The target is a VapC family toxin from a Bacteroidota type II toxin-antitoxin system: MNGIDLQAFCDTNIAIYLLSGDEHLAELLQGMDTKLSFITELELLSKPNITPGETVKTKAFINQCTVVDISPAIKKKVIEIRLKMKIKLPDAIIAASAITLGLPIITADKQFEKIPGLSAIIVNR

The starting binder is a nanobody (VHH): EVQLVESGGGLVQTGDSLRLSCAASGSLSSLIAAAWFRQAPGKQRELVARVFSTGPRDYADFAKVRFTISRDTAKQTVYLQMSSLRPEDTAVYYCAVFDSKGGYWGQGTQVTVSS

This is the structural model for those sequences.
């Protein structure tokens, strides 16, 4: 255990910014136990025209995080969210994962503030 | 254009308490988080405590029981209350503030805990 209490999900864009070397974001999130949805893992590794070097770097980043897989509870929450609001499926999966585990999400997208039951930490990129 | 000034450091004995203060001046956009870090000689800077503007707080393991971070929003000031200080807490303590434009750091305040 690294001694930090707060765990949080990062959405796919935040993960991309961290992979790209965003120093301000890295300083803000230093020491945090970062969770990624499996959908974020897929989006990062299936990026169009990804090179072998990028794949290695991306896998190394993902290995420093905890990847959360789909579950029946998460599926149920995804359905509930999407019945109530217009949100893309990948974003709903990330939100549902965070709600189901009782964790906040770190994102630049203000739509997450509108999702009931989700604690969102909005960063401005 | 945001400037941070730490105060409250000093030389203390094992078991003592100290309260560190960090006053921000200048224009903050939307505050995201405030934090205290520390750096002992020959070691890497490490997080001590952090508070997000949305409410969540987190602490390093060594700080969980003994230290408390708090904010006075009206004064734009963040505090670190340290109790039961130990010689291994000896370090320069840095305040950091993160807003919508970036991260800002103070120059640090020395805390020295003698046996």
């Amino acid at each position: 255990m690294n001694g930090i209490d707060l765990q949080a999900f990062c959405d796919t864009n935040i993960a991309i910014y961290l992979l790209s070397g965003d120093e301000h974001l890295a300083e803000l999130l230093q020491g945090m136990d970062t969770k990624l949805s499996f959908i974020t893992e897929l989006e990062l590794l299936s990026k169009p025209n990804i090179t072998p070097g990028e794949t290695v770097k991306t896998k190394a980043f993902i290995n420093q995080c905890t990847v959360v897989d789909i579950s029946p509870a998460i599926k149920k929450k995804v359905i509930e969210i999407r019945l109530k609001m217009k949100i893309k499926l990948p974003d709903a999966i990330i939100a549902a994962s965070a709600i189901t585990l009782g964790l906040p999400i770190i994102t630049a997208d203000k739509q997450f503030e509108k999702i009931p039951g989700l604690s969102a930490i909005i960063v401005n990129r | 254009e945001v400037q941070l000034v730490e105060s409250g450091g000093g030389l203390v004995q094992t078991g003592d308490s100290l309260r560190l203060s960090c006053a921000a001046s200048g224009s903050l956009s939307s505050l995201i988080a405030a934090a205290w870090f520390r750096q002992a000689p020959g070691k890497q800077r490490e997080l001590v405590a952090r508070v997000f503007s949305t409410g969540p707080r987190d602490y390093a393991d060594f700080a969980k029981v003994r230290f408390t971070i708090s904010r006075d929003t009206a004064k734009q000031t963040v505090y670190l209350q340290m109790s039961s200080l130990r010689p291994e807490d000896t370090a320069v303590y840095y305040c950091a503030v993160f807003d919508s434009k970036g991260g800002y750091w103070g120059q640090g305040t020395q805390v020295t805990v003698s046996s």

The site of interest combines a target helix (His24, Glu27, Leu28, Leu29), a strand (Ser119 to Val123) and loop residues including Gly3 to Leu6, Gln30, Met32, Pro104 and Asn124. Numbering runs sequentially along each chain, not by an antibody scheme. All structures and binding outcomes here are computed, not measured.

Every edit is made in the binder, on the current lead, meaning the best design so far. At first this is the starting nanobody, which cannot be placed on the target with confidence.

Q: Does Ala33 to Leu, at a CDR1 position with no established contacts, render the binder less effective at binding the target?

A: Yes, it is predicted to be less effective. The larger side chain brings no reliable pose, so contacts cannot explain the loss.

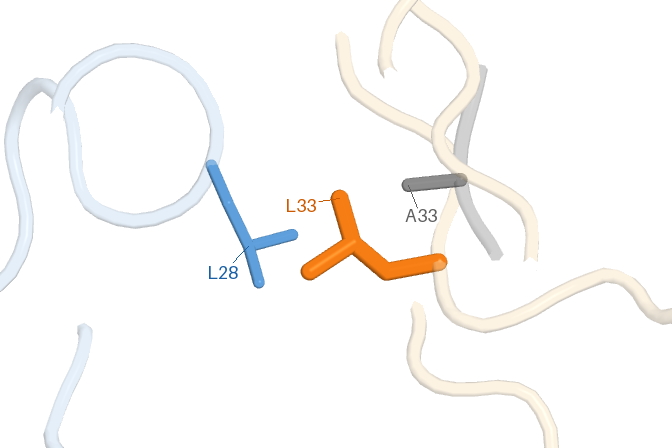
Ala33 to Leu is shown near target Leu28, with the old side chain gray, the new one orange and the target blue. Here and below, any dashes link polar atoms that lie close in one sampled model; some don't hold up in repeat predictions, and the text doesn't count them.

Q: Would Ala33 to Ser, a smaller and polar edit at that position, likely compromise the binder's hold?

A: Yes, the predicted hold loosens, and placement stays uncertain. Neither added bulk nor a hydroxyl helps, which suggests alanine suits this position.

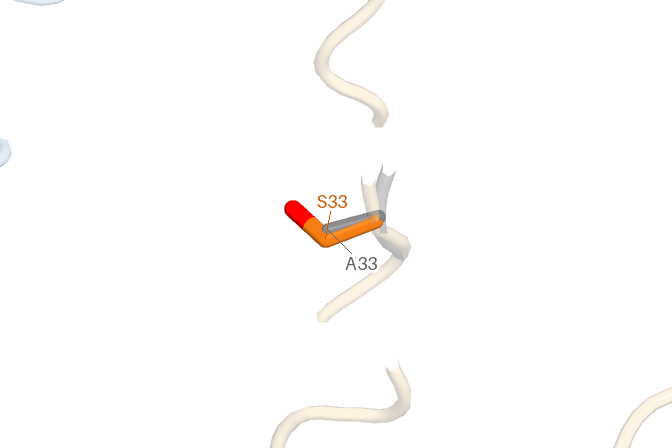
Ala33 to Ser is shown with the old binder laid onto the new pose and no target residue close enough to draw.

Q: Is the Phe98 to Ile variant, edited at a CDR3 residue whose partners are unresolved, a weaker or stronger partner for the target?

A: Weaker, by prediction. A branched aliphatic group replaces an aromatic ring, but no dependable pose shows why that matters.

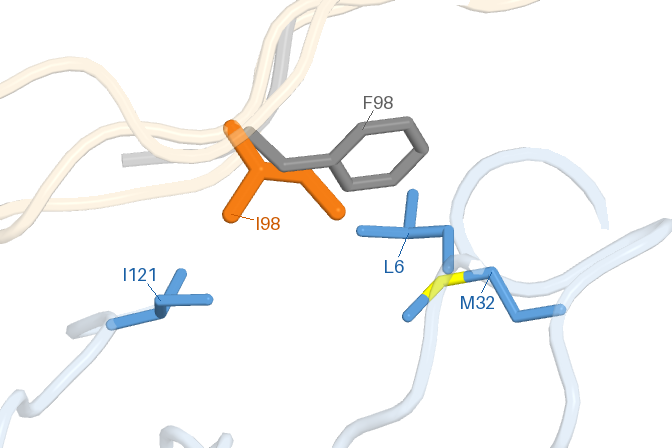
Phe98 to Ile appears with target Leu6, Met32 and Ile121, the old binder laid onto the new pose.

Q: Which direction does binding move with Gly103 to Thr, also in the unplaced CDR3?

A: Nowhere; predicted binding stays about flat, and the pose remains doubtful. The starting design is still the current lead.

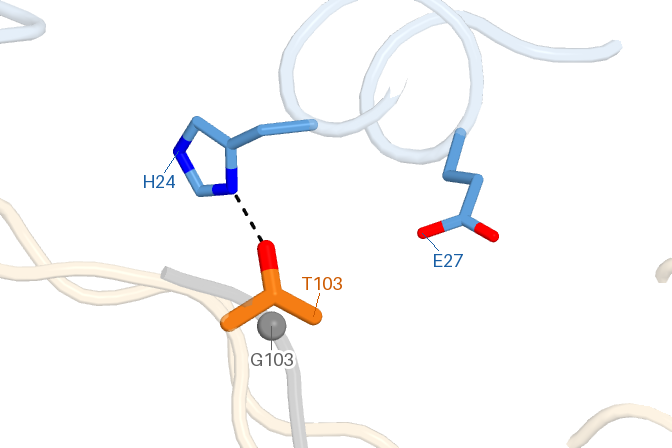
Gly103 to Thr appears with target His24 and Glu27.

Q: Where does a variant with Phe52 to Leu and Asp58 to Tyr, both in CDR2 and without known contacts, land relative to the current lead?

A: Below it in predicted binding. One position loses a ring while the other trades a charge for one, and their effects cannot be separated.

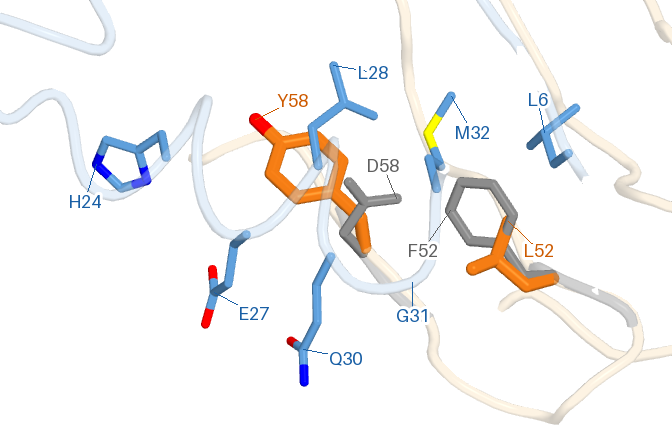
Phe52 to Leu and Asp58 to Tyr appear with target residues including Leu6, Leu28 and Met32, the old binder laid onto the new pose.

Q: Does Thr54 to Ile with Asp58 to Ser, in the same unplaced loop, render the binder less effective?

A: Yes, it is computed to bind less well. CDR2 becomes more hydrophobic and loses a charge, but no trustworthy interface emerges to explain the result.

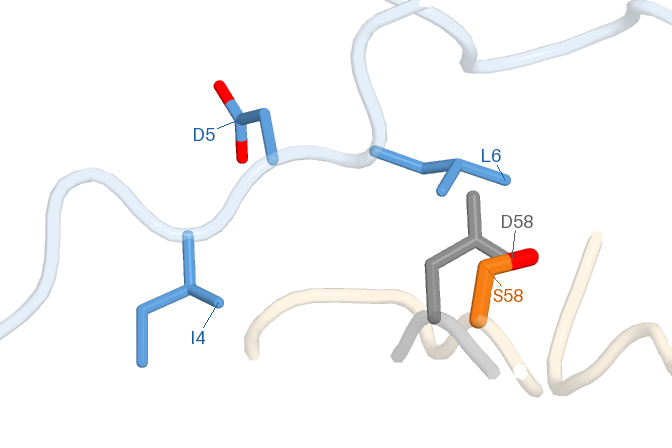
Asp58 to Ser is shown beside target Ile4, Asp5 and Leu6.

Q: Would Phe98 to Leu, another replacement for that CDR3 ring, likely compromise the hold?

A: Yes, a weaker hold is expected, again without a settled pose. Both leucine and isoleucine fall short, so the ring's size or flatness may matter beyond simple hydrophobicity.

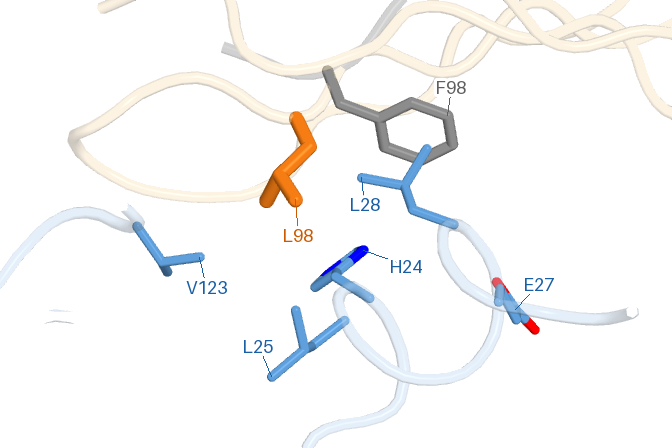
Phe98 to Leu is shown with target His24, Leu25, Glu27, Leu28 and Val123.

Q: Is the variant with Arg50 to Lys and Phe52 to Tyr, at CDR2 positions with no assigned contacts, a weaker or stronger partner?

A: Weaker, the prediction suggests, and its placement is unclear. Both edits are conservative yet alter hydrogen bonding, and either could be responsible.

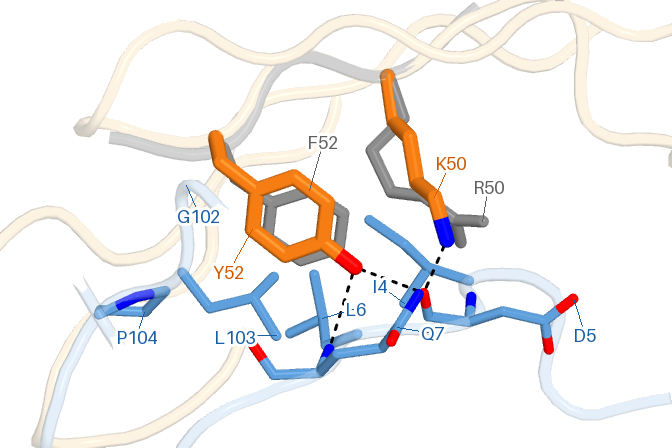
Arg50 to Lys and Phe52 to Tyr appear with target residues including Asp5, Leu6 and Pro104, the old binder laid onto the new pose.

Q: Which direction does binding move with Ser100 to Asn, where the CDR3 serine has no defined partner?

A: It stays roughly level in the prediction. Asn100 rests against target Asn124, but that contact brings no clear gain, and the edit is not kept.

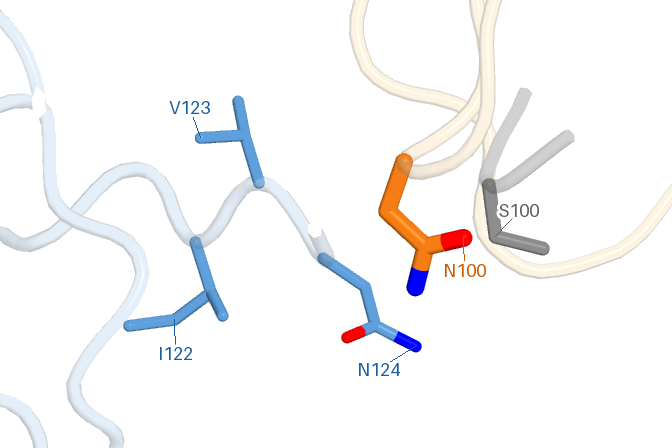
Ser100 to Asn is shown beside target Ile122, Val123 and Asn124.

Q: Where does a variant with Ile32 to Val in CDR1 and Gly102 to Arg in CDR3, neither with established contacts, land relative to the current lead?

A: Above it in predicted binding, and both edits are carried forward. Val32 packs against target Leu28 and Val123, while Arg102 only grazes target His24. The compact valine may fit the hydrophobic surface between helix and strand, though neither edit is tested alone.

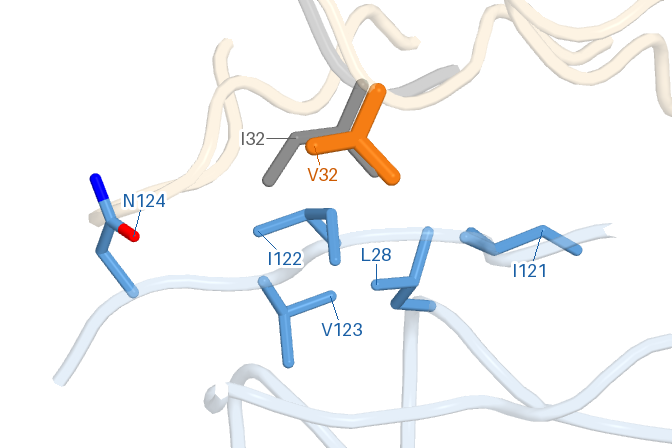
Ile32 to Val appears with target Leu28 and Ile121 to Asn124.

Q: Binder Asp58 lies against target Asp5 and Leu6, and Gly103 makes a backbone hydrogen bond to target His24. Does Asp58 to Pro with Gly103 to His render the binder less effective?

A: Yes, predicted binding falls, and the pose becomes unreliable again. Adding proline and removing glycine both restrict the backbone, which could disturb either contact.

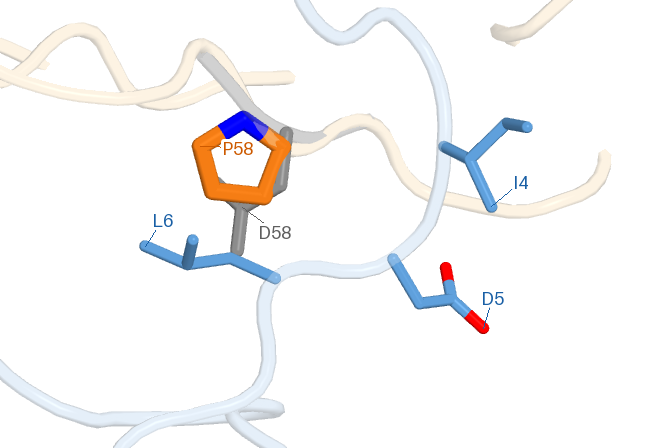
Asp58 to Pro appears with target Ile4, Asp5 and Leu6, the variant laid onto the earlier design's pose.

Q: In CDR2, Thr54 just brushes target Ala120 and Ile121, and Pro56 rests on target Leu6. Would Thr54 to Ile with Pro56 to Ile likely compromise the hold?

A: Unlikely; the predicted hold tightens greatly, and this becomes the current lead. Ile54 lies along target Ser119, Ala120 and Ile121, while Ile56 meets target Leu6 and Pro104. Elsewhere, binder Ser100 gains a hydrogen bond to the backbone of target Asn124, and Gly103 loses its bond to target His24.

The isoleucines probably cover this largely nonpolar patch more fully. Credit goes to the pair, especially as Ile54 was part of a losing variant alongside Ser58.

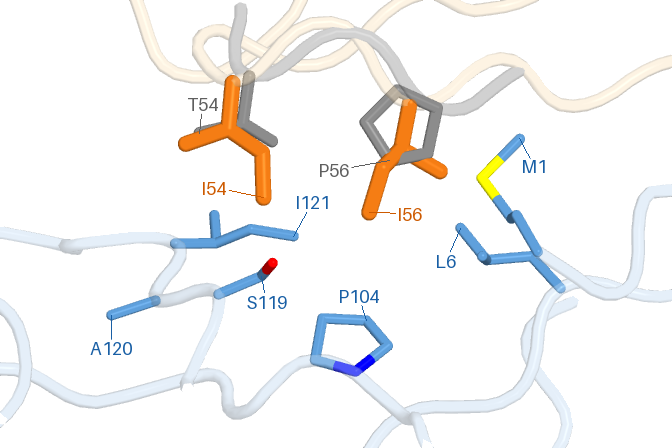
Thr54 to Ile and Pro56 to Ile appear with target Met1, Leu6, Pro104 and Ser119 to Ile121.

Q: Binder Ser100 contacts target Val123 and Asn124, hydrogen bonding to the latter's backbone, while Gly103 skims target His24. Is the variant with Ser100 to Thr and Gly103 to Pro a weaker or stronger partner?

A: Weaker, as modelled. Thr100 touches target Asn124 and bonds to it backbone to backbone, but leaves Val123. Pro103 sits against target His24, which binder Phe98 no longer reaches, and Ile54 loses target Ser119 and Ala120. A stiffer CDR3 may shift the binder, costing contacts in another loop.

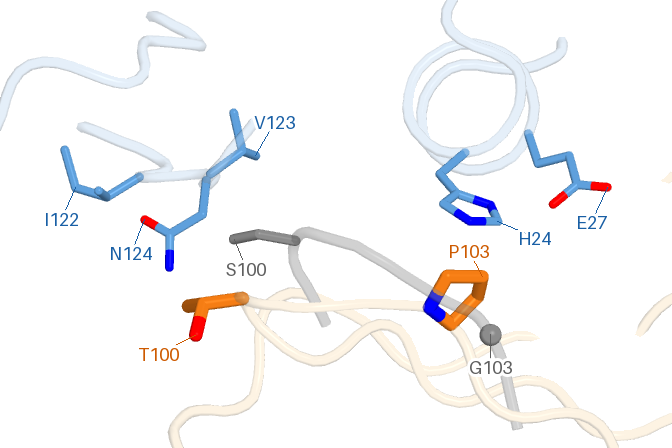
Ser100 to Thr and Gly103 to Pro appear with target His24, Glu27 and Ile122 to Asn124.

Q: Binder Ala33 lightly touches target Leu28, and Phe98 lies across target His24, Glu27 and Leu28. Which direction does binding move with Ala33 to Phe and Phe98 to Ser?

A: Sharply downward in the prediction, with no credible pose left. Serine probably cannot cover the helix as the ring does, and a ring at position 33 does not compensate. Earlier single edits at both positions also lost, so both may contribute.

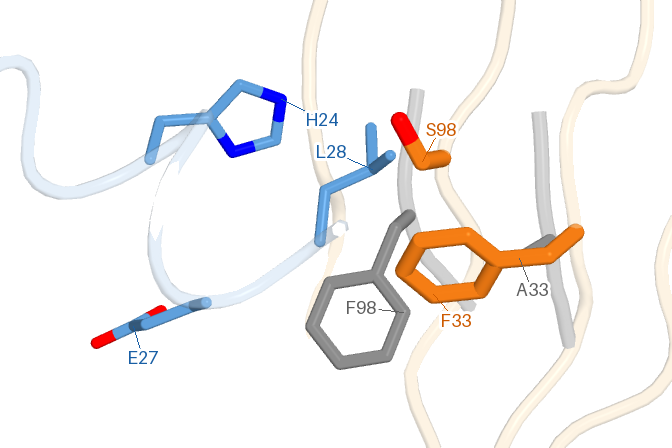
Ala33 to Phe and Phe98 to Ser are shown with target His24, Glu27 and Leu28.

Q: Asp99 in CDR3 hydrogen bonds through its backbone to target His24. Where does the Asp99 to Leu variant land relative to the current lead?

A: Above it in computed binding, so it takes over as the current lead. Leu99 keeps the backbone bond and adds no contact itself. Instead, binder Val32 regains packing with target Val123, Gly103 recovers its bond to target His24, and framework Trp105 meets target Glu27. The benefit seems indirect, perhaps because CDR3 settles better without the charged side chain.

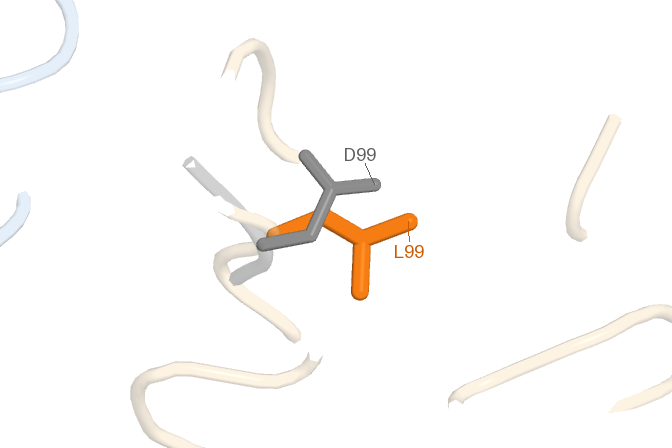
Asp99 to Leu is shown with no target residue close enough to draw.

Q: Neither Ser30 nor Ala33 in CDR1 now touches the target consistently. Does Ser30 to Gly with Ala33 to Leu render the binder less effective?

A: Yes, less effective by prediction. Gly30 grazes target Asn124, Leu33 and framework Phe37 reach target Leu28, and Arg50 and Phe52 reach target Leu29. However, binder Val32, Phe52 and Phe98 lose target Leu28, Met32 and Glu27, respectively. Leucine, also unfavorable alone at position 33, may displace more useful packing.

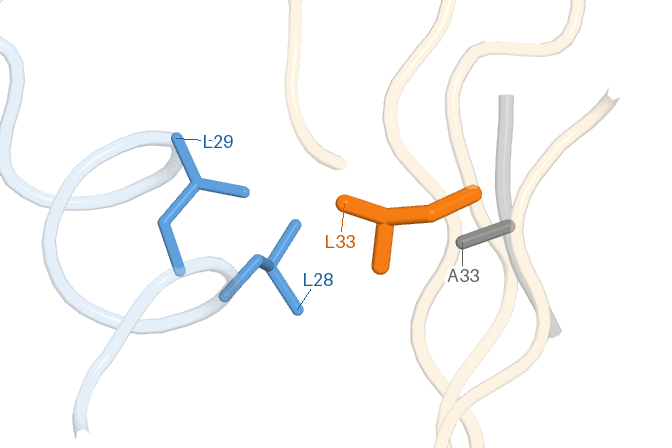
Ala33 to Leu appears beside target Leu28 and Leu29.

Q: Binder Ser30 has no lasting contact, and Asp58 leans on target Leu6. Would Ser30 to Gly with Asp58 to Ser likely compromise the hold?

A: Unlikely; the modelled hold stays about the same, and the current lead stands. Gly30 finds no steady partner, Ser58 still meets target Leu6, and Gly103 loses its bond to target His24. The charge at position 58 seems dispensable here. Tolerance of Gly30 also points toward Leu33 as the previous variant's problem.

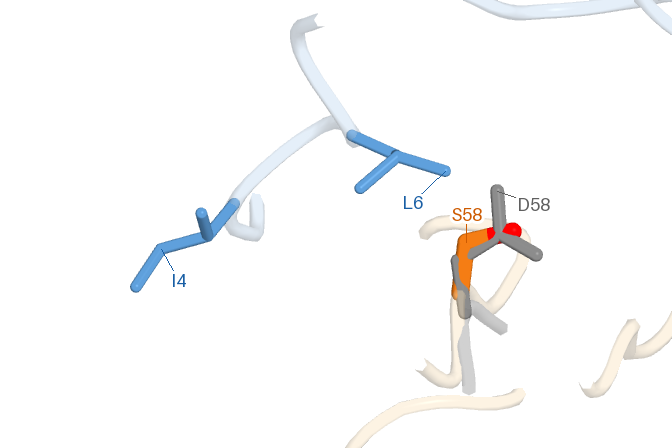
Asp58 to Ser appears beside target Ile4 and Leu6.

Q: Binder Phe52 nestles among target Leu6, Met32 and Ile121, and Asp58 also touches that leucine. Is the variant with Phe52 to Tyr and Asp58 to Asn a weaker or stronger partner?

A: Much weaker, according to the prediction. Both residues keep their packing, and Tyr52 adds a hydrogen bond to the backbone of target Leu28. Yet binder Ser100 loses its contact with target Val123 and its bond to Asn124, and Gly103 loses its bond to target His24.

Accommodating a hydroxyl in this hydrophobic patch may pull CDR3 out of place. That would fit the earlier loss involving Tyr52, though neither variant isolates it.

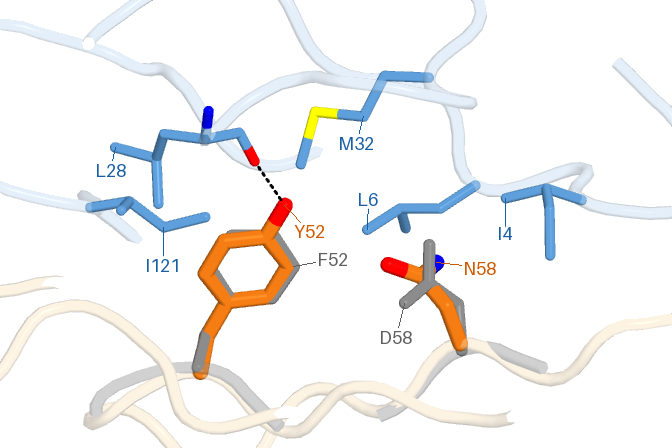
Phe52 to Tyr and Asp58 to Asn appear with target Ile4, Leu6, Leu28, Met32 and Ile121.

The best design overall carries Ile32 to Val, Thr54 to Ile, Pro56 to Ile, Asp99 to Leu and Gly102 to Arg. It is predicted to bind far better than the start, with moderate confidence in its modelled interface.

Its sequence is: EVQLVESGGGLVQTGDSLRLSCAASGSLSSLVAAAWFRQAPGKQRELVARVFSIGIRDYADFAKVRFTISRDTAKQTVYLQMSSLRPEDTAVYYCAVFLSKRGYWGQGTQVTVSS

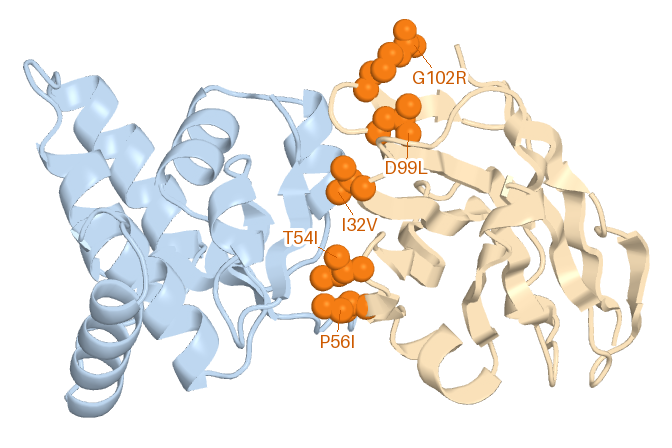
The whole final complex shows the target in pale blue and the binder in pale orange, with side chains that differ from the start as orange spheres.

For this target, the predictions favor hydrophobic coverage by all three CDRs. In CDR2, that means Phe52 against target Leu6, Met32 and Ile121, with branched nonpolar residues at positions 54 and 56 reaching the target's strand, Leu6 and Pro104. In CDR1, a compact Val32 bridges target Leu28 and Val123. In CDR3, aromatic Phe98 covers the helix, and leucine is preferred to aspartate at position 99.

Polar contacts surround this core in the favored design. The backbones of binder residues 99, 100, 102 and 103 bond to target His24, and the small Ser100 bonds to the backbone of target Asn124. Arg50 bonds to the backbones of target Leu28 and Gln30. Framework Arg45 and Lys64 form salt bridges with target Glu27 and Asp5, respectively, though no variant tests them.

The predictions argue against replacing Phe98 or Ala33. Less certainly, because these edits come in pairs, they also disfavor altering Phe52 or putting proline at position 58 or 103. They tend to penalize a new contact when it comes at the expense of established ones elsewhere on the target.